The target is the HK97 gp10 family phage protein from Hyphomicrobiales, possibly a single domain of it.

Target sequence: MSHLKALKLTSAVPFRASVDPVQRSREKMIAALSEQKQMAEAKIAGQAFTPTHIVRKKNAEGVRVEVEAPKRVRQGWFIDGNGKVFFAIRYAGKAIEFAKDKNAIEAGELSALPKIIDTLIEAVRAGELDAQLTAAAVERGKMLRRAG

Starting nanobody, numbered sequentially along the chain: QVQLVESGGGSVQAGGSLRLSCAASGYISSYYLIGWFRQAPGKEREGVAALGTISRSAYYADSVKGRFTVSLDNAKNTVYLQMNSLKPEDTALYYCAANRYFGGGTFSASDFHYWGQGTQVTVSA

Here is the predicted structure of the unmutated complex.
Amino acid sequence: MSHLKALKLTSAVPFRASVDPVQRSREKMIAALSEQKQMAEAKIAGQAFTPTHIVRKKNAEGVRVEVEAPKRVRQGWFIDGNGKVFFAIRYAGKAIEFAKDKNAIEAGELSALPKIIDTLIEAVRAGELDAQLTAAAVERGKMLRRAG
Amino acid sequence: QVQLVESGGGSVQAGGSLRLSCAASGYISSYYLIGWFRQAPGKEREGVAALGTISRSAYYADSVKGRFTVSLDNAKNTVYLQMNSLKPEDTALYYCAANRYFGGGTFSASDFHYWGQGTQVTVSA
């Protein structure tokens, strides 16, 4: 108790924009869809896709620093046994059902993916996937509590 | 390499307006969030506003809601901060910052990885 009196005690809060959980889920999904679009565009153009992210590591002095490192991005599209291209996306460790029992969007060919993904981004902005995003987040929360 | 350049700072009397610009190198859509931060002399840097460049959602600190507006011009690769009804407490060095990767969904300064040099805003009583 007496040691605290040697400090300048105050009331302060860090800046955090108030973001409700639904809007946060939309932001995460839109970011993921944007990455998928970039990956598809690179594939169509015959170019490398080399995404990165920021990781926190300890340097030689034991101090935590932030460094840019390669990011692993799971490819969302797949090709069936007939050579037809489909697009799917995951959120909170689950594949998203775009409608009841509909886990994928038929693209037909790779070149159709960028426009399909743009349409999905607009759907997320409009809240058309809010229920799916919320359900996935709730299920992940149950998994983490049971595991932990 | 990301480069951010702020402009539009200056001196204004209380009640006045200024518009700040943040020009970004590369494509603005490659940044998930563009944010505005400010630092007054002797104070810690604080968040002011942020914009999800793809989501188009805007976020504001309570102290500026209703007075400040953030917007994006994709063609010019530029984010704007319109500051109206300025008060002396808005006096600060204003920074533009970007988060290229949306991982945690927060808007604290520690989530932003690219920073501009700053532009001074001075509001006299």
């Amino acid at each position: 108790m007496s040691h605290l009196k040697a400090l300048k005690l105050t009331s302060a809060v860090p800046f955090r924009a108030s973001v409700d959980p639904v809007q946060r889920s939309r932001e995460k999904m839109i970011a993921a869809l944007s990455e998928q679009k970039q990956m598809a565009e690179a594939k169509i153009a015959g170019q490398a896709f080399t995404p990165t992210h920021i990781v926190r590591k300890k340097n030689a002095e034991g101090v935590r620093v932030e460094v840019e490192a390669p990011k692993r991005v799971r490819q969302g599209w797949f090709i069936d046994g007939n050579g037809k291209v489909f697009f799917a996306i995951r959120y909170a460790g689950k594949a998203i059902e775009f409608a009841k029992d509909k886990n994928a969007i038929e693209a037909g060919e790779l070149s159709a993916l960028p426009k399909i993904i743009d349409t999905l981004i607009e759907a997320v902005r409009a809240g058309e996937l809010d229920a799916q995003l919320t359900a996935a987040a709730v299920e992940r929360g149950k998994m983490l509590r049971r595991a932990g | 390499q990301v480069q951010l350049v702020e402009s539009g700072g200056g001196s204004v009397q209380a009640g006045g307006s200024l518009r700040l610009s943040c020009a970004a190198s590369g494509y603005i859509s490659s940044y998930y969030l563009i944010g505005w931060f400010r630092q007054a002399p002797g104070k810690e840097r604080e968040g002011v506003a942020a914009l999800g460049t793809i989501s188009r959602s805007a976020y504001y600190a309570d102290s500026v809601k209703g007075r400040f507006t953030v917007s994006l011009d994709n063609a010019k690769n530029t984010v704007y901060l319109q500051m109206n009804s300025l008060k002396p407490e808005d006096t600060a060095l204003y920074y533009c910052a970007a988060n290229r990767y949306f991982g945690g969904g927060t808007f604290s300064a520690s989530d932003f990885h690219y920073w501009g040099q700053g532009t001074q805003v001075t509001v006299s009583a």

All structures and binding effects here are computer predictions, not measurements.

Problem: The starting binder has no reliably modelled position on the target, so its contacts are unknown. What does S57Y/F102Y/F107E/Y114R do across CDR2 and CDR3?

Solution: The design is predicted to bind worse, and the start remains the running best. Its placement is still uncertain, so contacts offer no explanation.

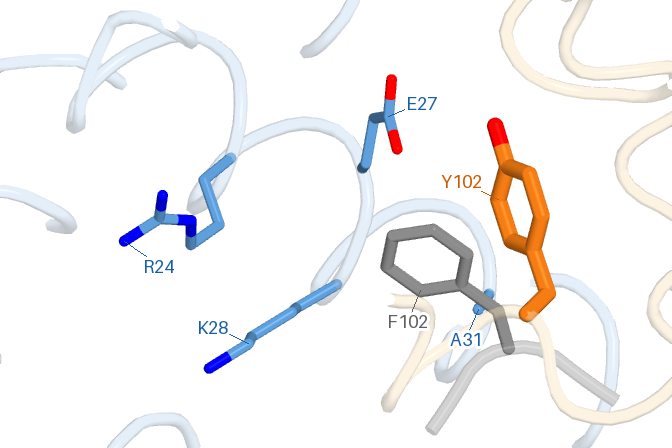
F102Y near target R24, E27, K28 and A31, with the old side chain gray, the new one orange and target residues blue. Only one of the repeated predictions is pictured each time, with dashes for its possible hydrogen bonds; the text counts only contacts that most of the models share.

Problem: Y32K/S55W/F102Q alters each CDR of the starting binder, again at residues with no known partners. How does it fare?

Solution: Predicted affinity falls. The model cannot place this design reliably either, and the edits are dropped.

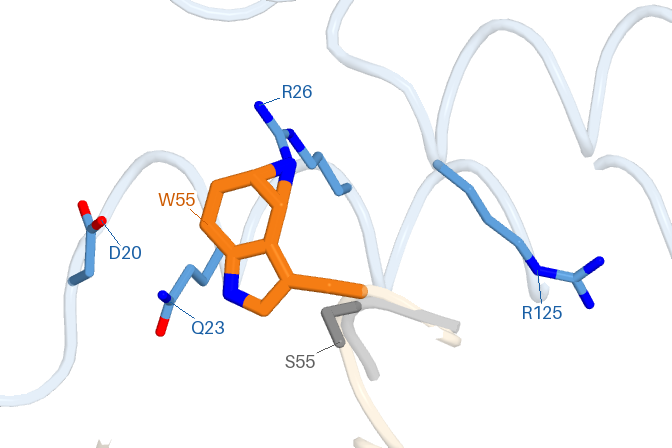
S55W near target D20, Q23, R26 and R125, with the old binder laid onto the new pose.

Problem: What if F102T alone replaces that CDR3 ring, its contacts still unknown, with a small polar side chain?

Solution: The predicted effect is negative, so F102 stays. The large hydrophobic ring may be useful, but no dependable pose shows how.

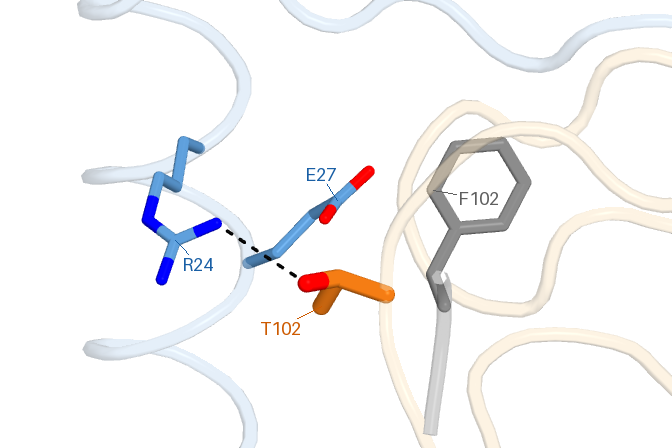
F102T near target R24 and E27, with the old binder laid onto the new pose.

Problem: Y32Q/Y101L/S110R removes tyrosines from CDR1 and CDR3 and adds a positive charge to CDR3. None of the old residues has established contacts. What follows?

Solution: This is predicted to strengthen binding and becomes the running best. The binder now has a credible pose, with Q32 grazing target E27 and A31, R110 brushing target E66, and L101 lacking a steady partner. Such light contacts explain little, and no edit can be credited alone.

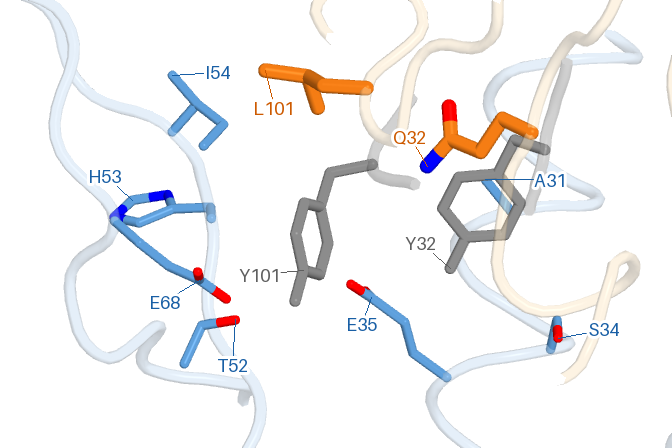
Y32Q/Y101L near target A31, S34, E35, T52, I54 and E68.

Problem: Binder Y114 in CDR3 lightly touches target I54. What is the effect of Y114R?

Solution: Predicted affinity falls sharply, and the pose becomes uncertain. A charged, flexible arginine may be a poor substitute beside a hydrophobic residue, or the tyrosine may support its own loop.

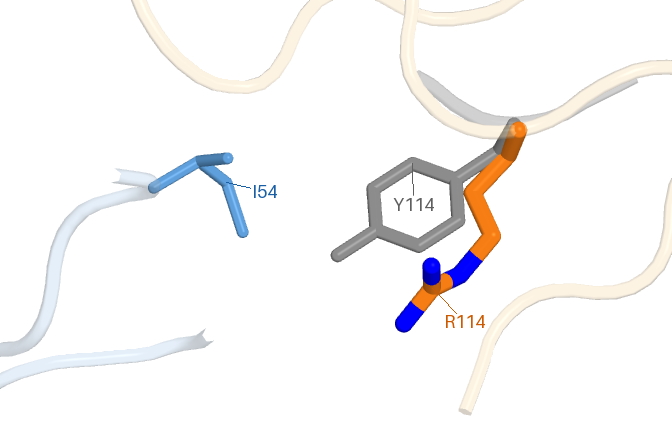
Y114R beside target I54.

Problem: Binder G105 in CDR3 just reaches target V19 and R24. What happens when G105N gives it a side chain?

Solution: The design is far less likely to bind, by the model, and has no settled placement. Asparagine may crowd the target or restrict a backbone bend that glycine allows.

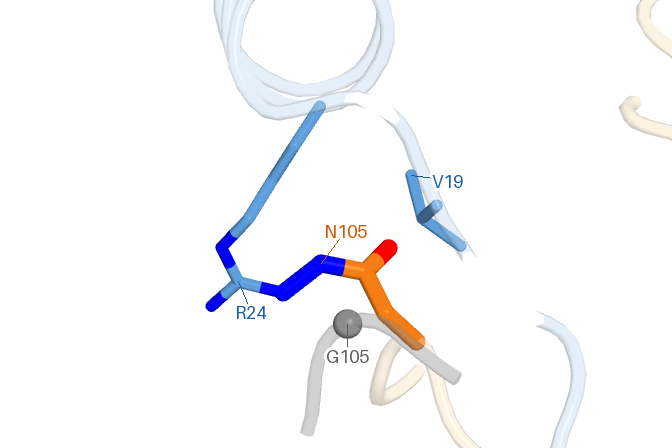
G105N beside target V19 and R24.

Problem: Binder Q32 grazes target E27 and A31, S55 hydrogen-bonds to target E27, and F102 rests against target R24 and E27. How does Q32Y/S55T/F102A compare?

Solution: It is predicted to bind much worse and cannot be positioned reliably. Alanine gives up the ring's packing surface, a plausible cost, though the restored tyrosine or branched threonine could also contribute.

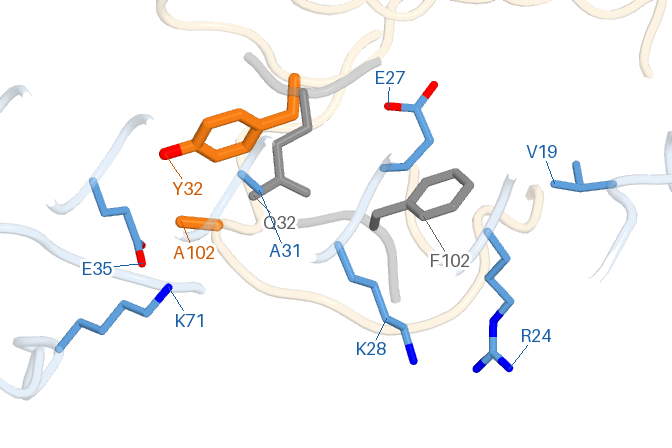
F102A and Q32Y near target R24, E27, K28, A31 and E35, with the variant laid onto the earlier pose.

Problem: Binder Y31 in CDR1 has no lasting contact with the target. What comes of removing its hydroxyl with Y31F?

Solution: Predicted affinity rises greatly, making this the running best. F31 has no lasting contact either, but elsewhere binder A50 now packs against target F15, D62 forms a backbone hydrogen bond with target S18, and F102 meets target P51. The effect appears indirect, perhaps through how the loops settle.

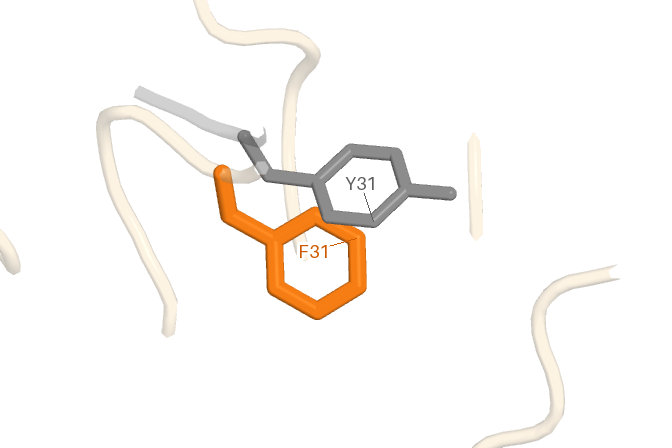
Y31F, with no target residue close enough to be drawn.

Problem: Binder S108 in CDR3 makes glancing contact with target R16. What does S108G change?

Solution: The predicted effect is strongly negative, and the edit is set aside. G108 brushes target F15, while hydrogen bonds disappear between binder Q32 and the target E27 backbone, binder D62 and target S18, and binder R100 and target T52. Added loop flexibility may unsettle the wider interface in this setting.

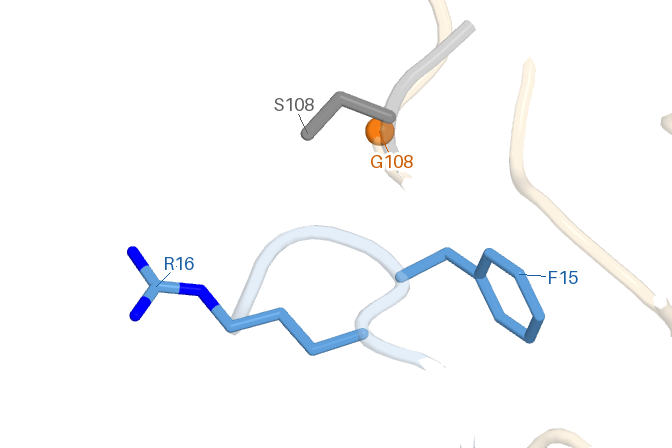
S108G near target F15 and R16.

Problem: In CDR3, R100 hydrogen-bonds to target T52 and forms a salt bridge with E68, while L101 lies against target S34. F102 packs against target E35, Q38, P51 and K71, with a backbone hydrogen bond to K71, and F107 covers target F15, R16, V19 and R24. What does R100P/L101F/F102I/F107G do?

Solution: It is predicted to weaken binding severely, leaving no trustworthy pose. Proline cannot replace the salt bridge and both original rings are gone, so several losses probably add up.

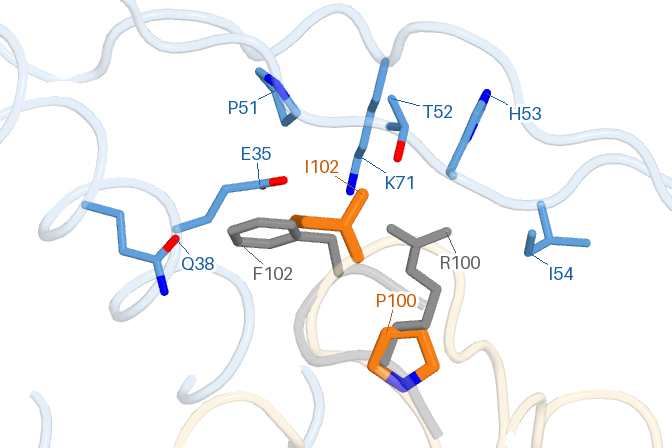
F102I and R100P near target E35, Q38, P51, T52 and K71, with the variant laid onto the earlier pose.

Problem: S55F/F102L/F107G changes the same two packing rings, along with the CDR2 serine that hydrogen-bonds to target E27. How does it fare?

Solution: The design is predicted to bind far worse, and its placement is unclear. Phenylalanine cannot donate serine's hydrogen bond, leucine offers less surface than a ring, and glycine has no side chain to pack. Any of these could matter.

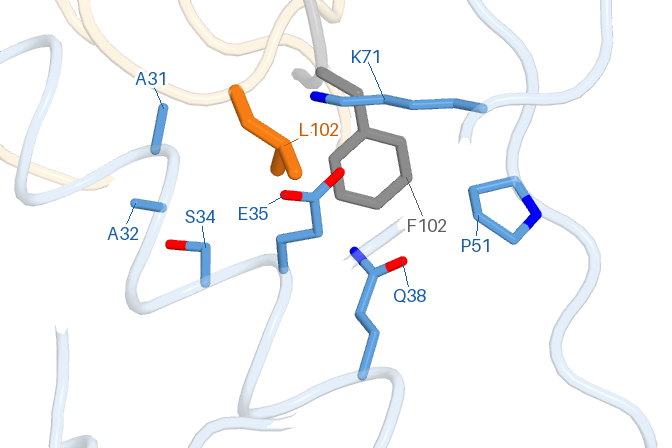
F102L near target S34, E35, Q38, P51 and K71, with the variant laid onto the earlier pose.

Problem: In CDR2, A50 touches target F15, and R56 forms a salt bridge with target E122 while lying against the like-charged R125. What results from A50G/R56Y/F102L/F107N, which also replaces those CDR3 rings?

Solution: Predicted affinity drops steeply, and the model no longer settles on a pose. Losing the charge pair together with hydrophobic packing is a likely reason, though the edits cannot be separated.

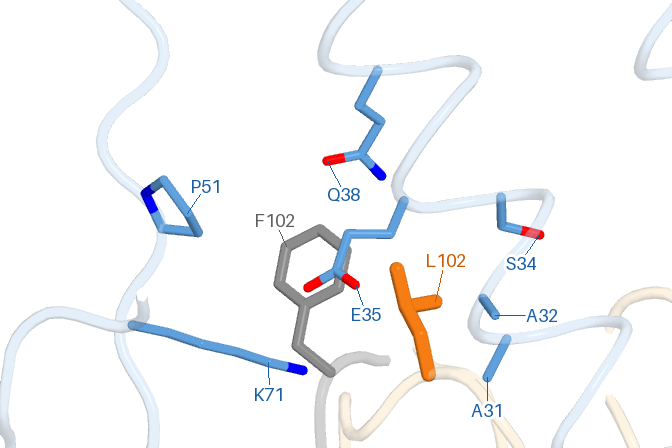
F102L beside target A31, E35, Q38, P51 and K71, with the variant laid onto the earlier pose.

Problem: Binder I54 in CDR2 packs against target I30. What does the larger side chain of I54Y do?

Solution: By the model, this design is much less likely to bind, so it is not kept. Y54 still meets target I30, but binder Q32 loses its hydrogen bond to the target E27 backbone. With these neighbors, the ring may shift the loops without gaining anything in return.

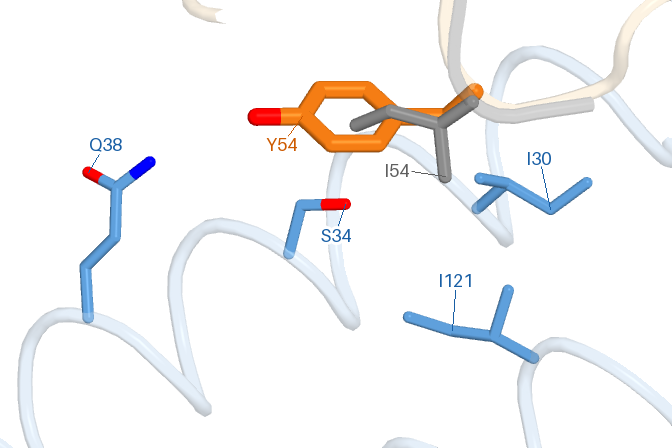
I54Y near target I30, S34, Q38 and I121.

Problem: Binder D111 in CDR3 has no consistent target partner. What is the effect of removing its charge with D111N?

Solution: The edit is predicted to weaken binding greatly, and the pose becomes unreliable. Direct contacts do not explain this. The aspartate may help shape CDR3 or offset nearby positive charge.

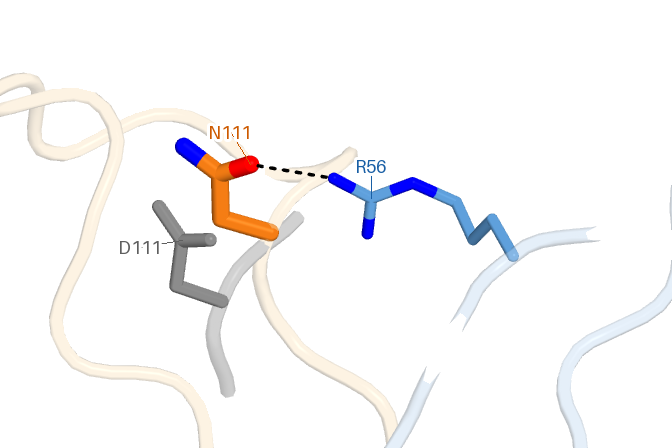
D111N near target R56.

Problem: Binder Q32 hydrogen-bonds to the target E27 backbone and touches A31, binder I54 meets target I30, and L101 meets target S34. R110 has a backbone hydrogen bond with target R56, close to its like charge. What follows from Q32Y/I54V/L101R/R110G?

Solution: The predicted effect is heavily negative, with no dependable placement. The design changes all the positions whose editing first gave a credible pose, possibly undoing that benefit, and valine may also pack less fully.

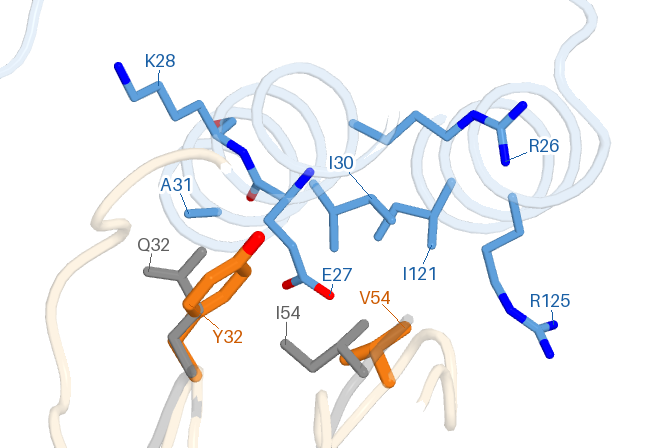
I54V and Q32Y near target E27, I30, A31, I121 and R125, with the variant laid onto the earlier pose.

Problem: In CDR2, I54 rests on target I30 and S57 grazes target E27. In CDR3, T106 has no steady partner and S108 brushes target R16. How does I54Y/S57G/T106G/S108G compare?

Solution: It is predicted to bind better and becomes the running best. Y54 now packs against target S34, hydrogen-bonds to Q38 and makes a backbone hydrogen bond with R125, while the new glycines have no steady contacts. Binder L33 gains packing against target E27, and S55 against I30, although Q32 and F102 lose their hydrogen bonds involving the backbone at target E27 and K71, respectively. I54Y and S108G were each unfavorable alone, so context matters: the glycines may let the loops adjust around the tyrosine.

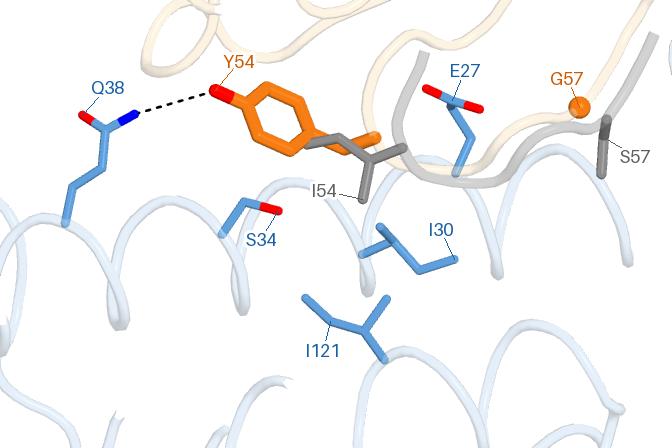
I54Y and S57G near target E27, I30, S34, Q38 and I121.

That design is the overall best, carrying Y31F/Y32Q/I54Y/S57G/Y101L/T106G/S108G/S110R. It has a confidently modelled interface and is predicted to bind far better than the start.

Final sequence: QVQLVESGGGSVQAGGSLRLSCAASGYISSFQLIGWFRQAPGKEREGVAALGTYSRGAYYADSVKGRFTVSLDNAKNTVYLQMNSLKPEDTALYYCAANRLFGGGGFGARDFHYWGQGTQVTVSA

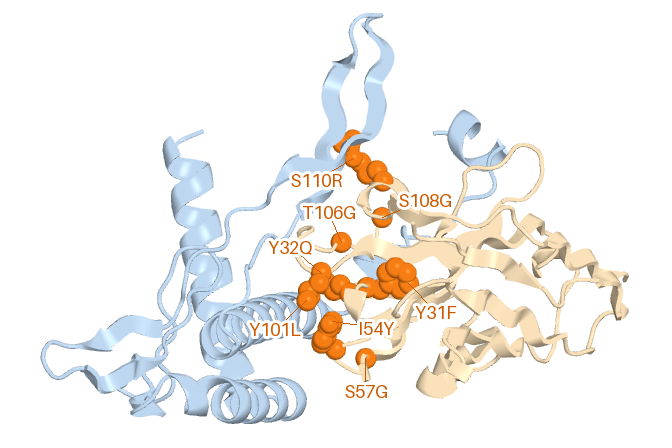
The final complex, with the target pale blue, the binder pale orange and side chains that differ from the start as orange spheres.

For this target, the predictions favor aromatic packing in CDR3: binder F107 against target F15, R16, V19, R24 and E27, and binder F102 against target E35, Q38, F49, P51 and V73. Binder A50 and Y59 also cover target F15, while Q32 and L101 lie along the helix around target A31.

They also favor polar partners for the target's glutamates. Binder S55 and Y59 offer hydroxyls to target E27, binder R56 and R100 pair with target E122 and E68, and binder H113 hydrogen-bonds to target E66. Tyrosine at binder position 54 reaches target Q38, but is favored only in the design with the added glycines.

Away from the main contacts, the predictions favor F31 and keeping G105, D111 and Y114 in the binder. They argue against replacing the CDR3 rings or the salt-bridging arginines, although only F102 among these was edited alone, and against dismissing a residue because it makes little contact with the target.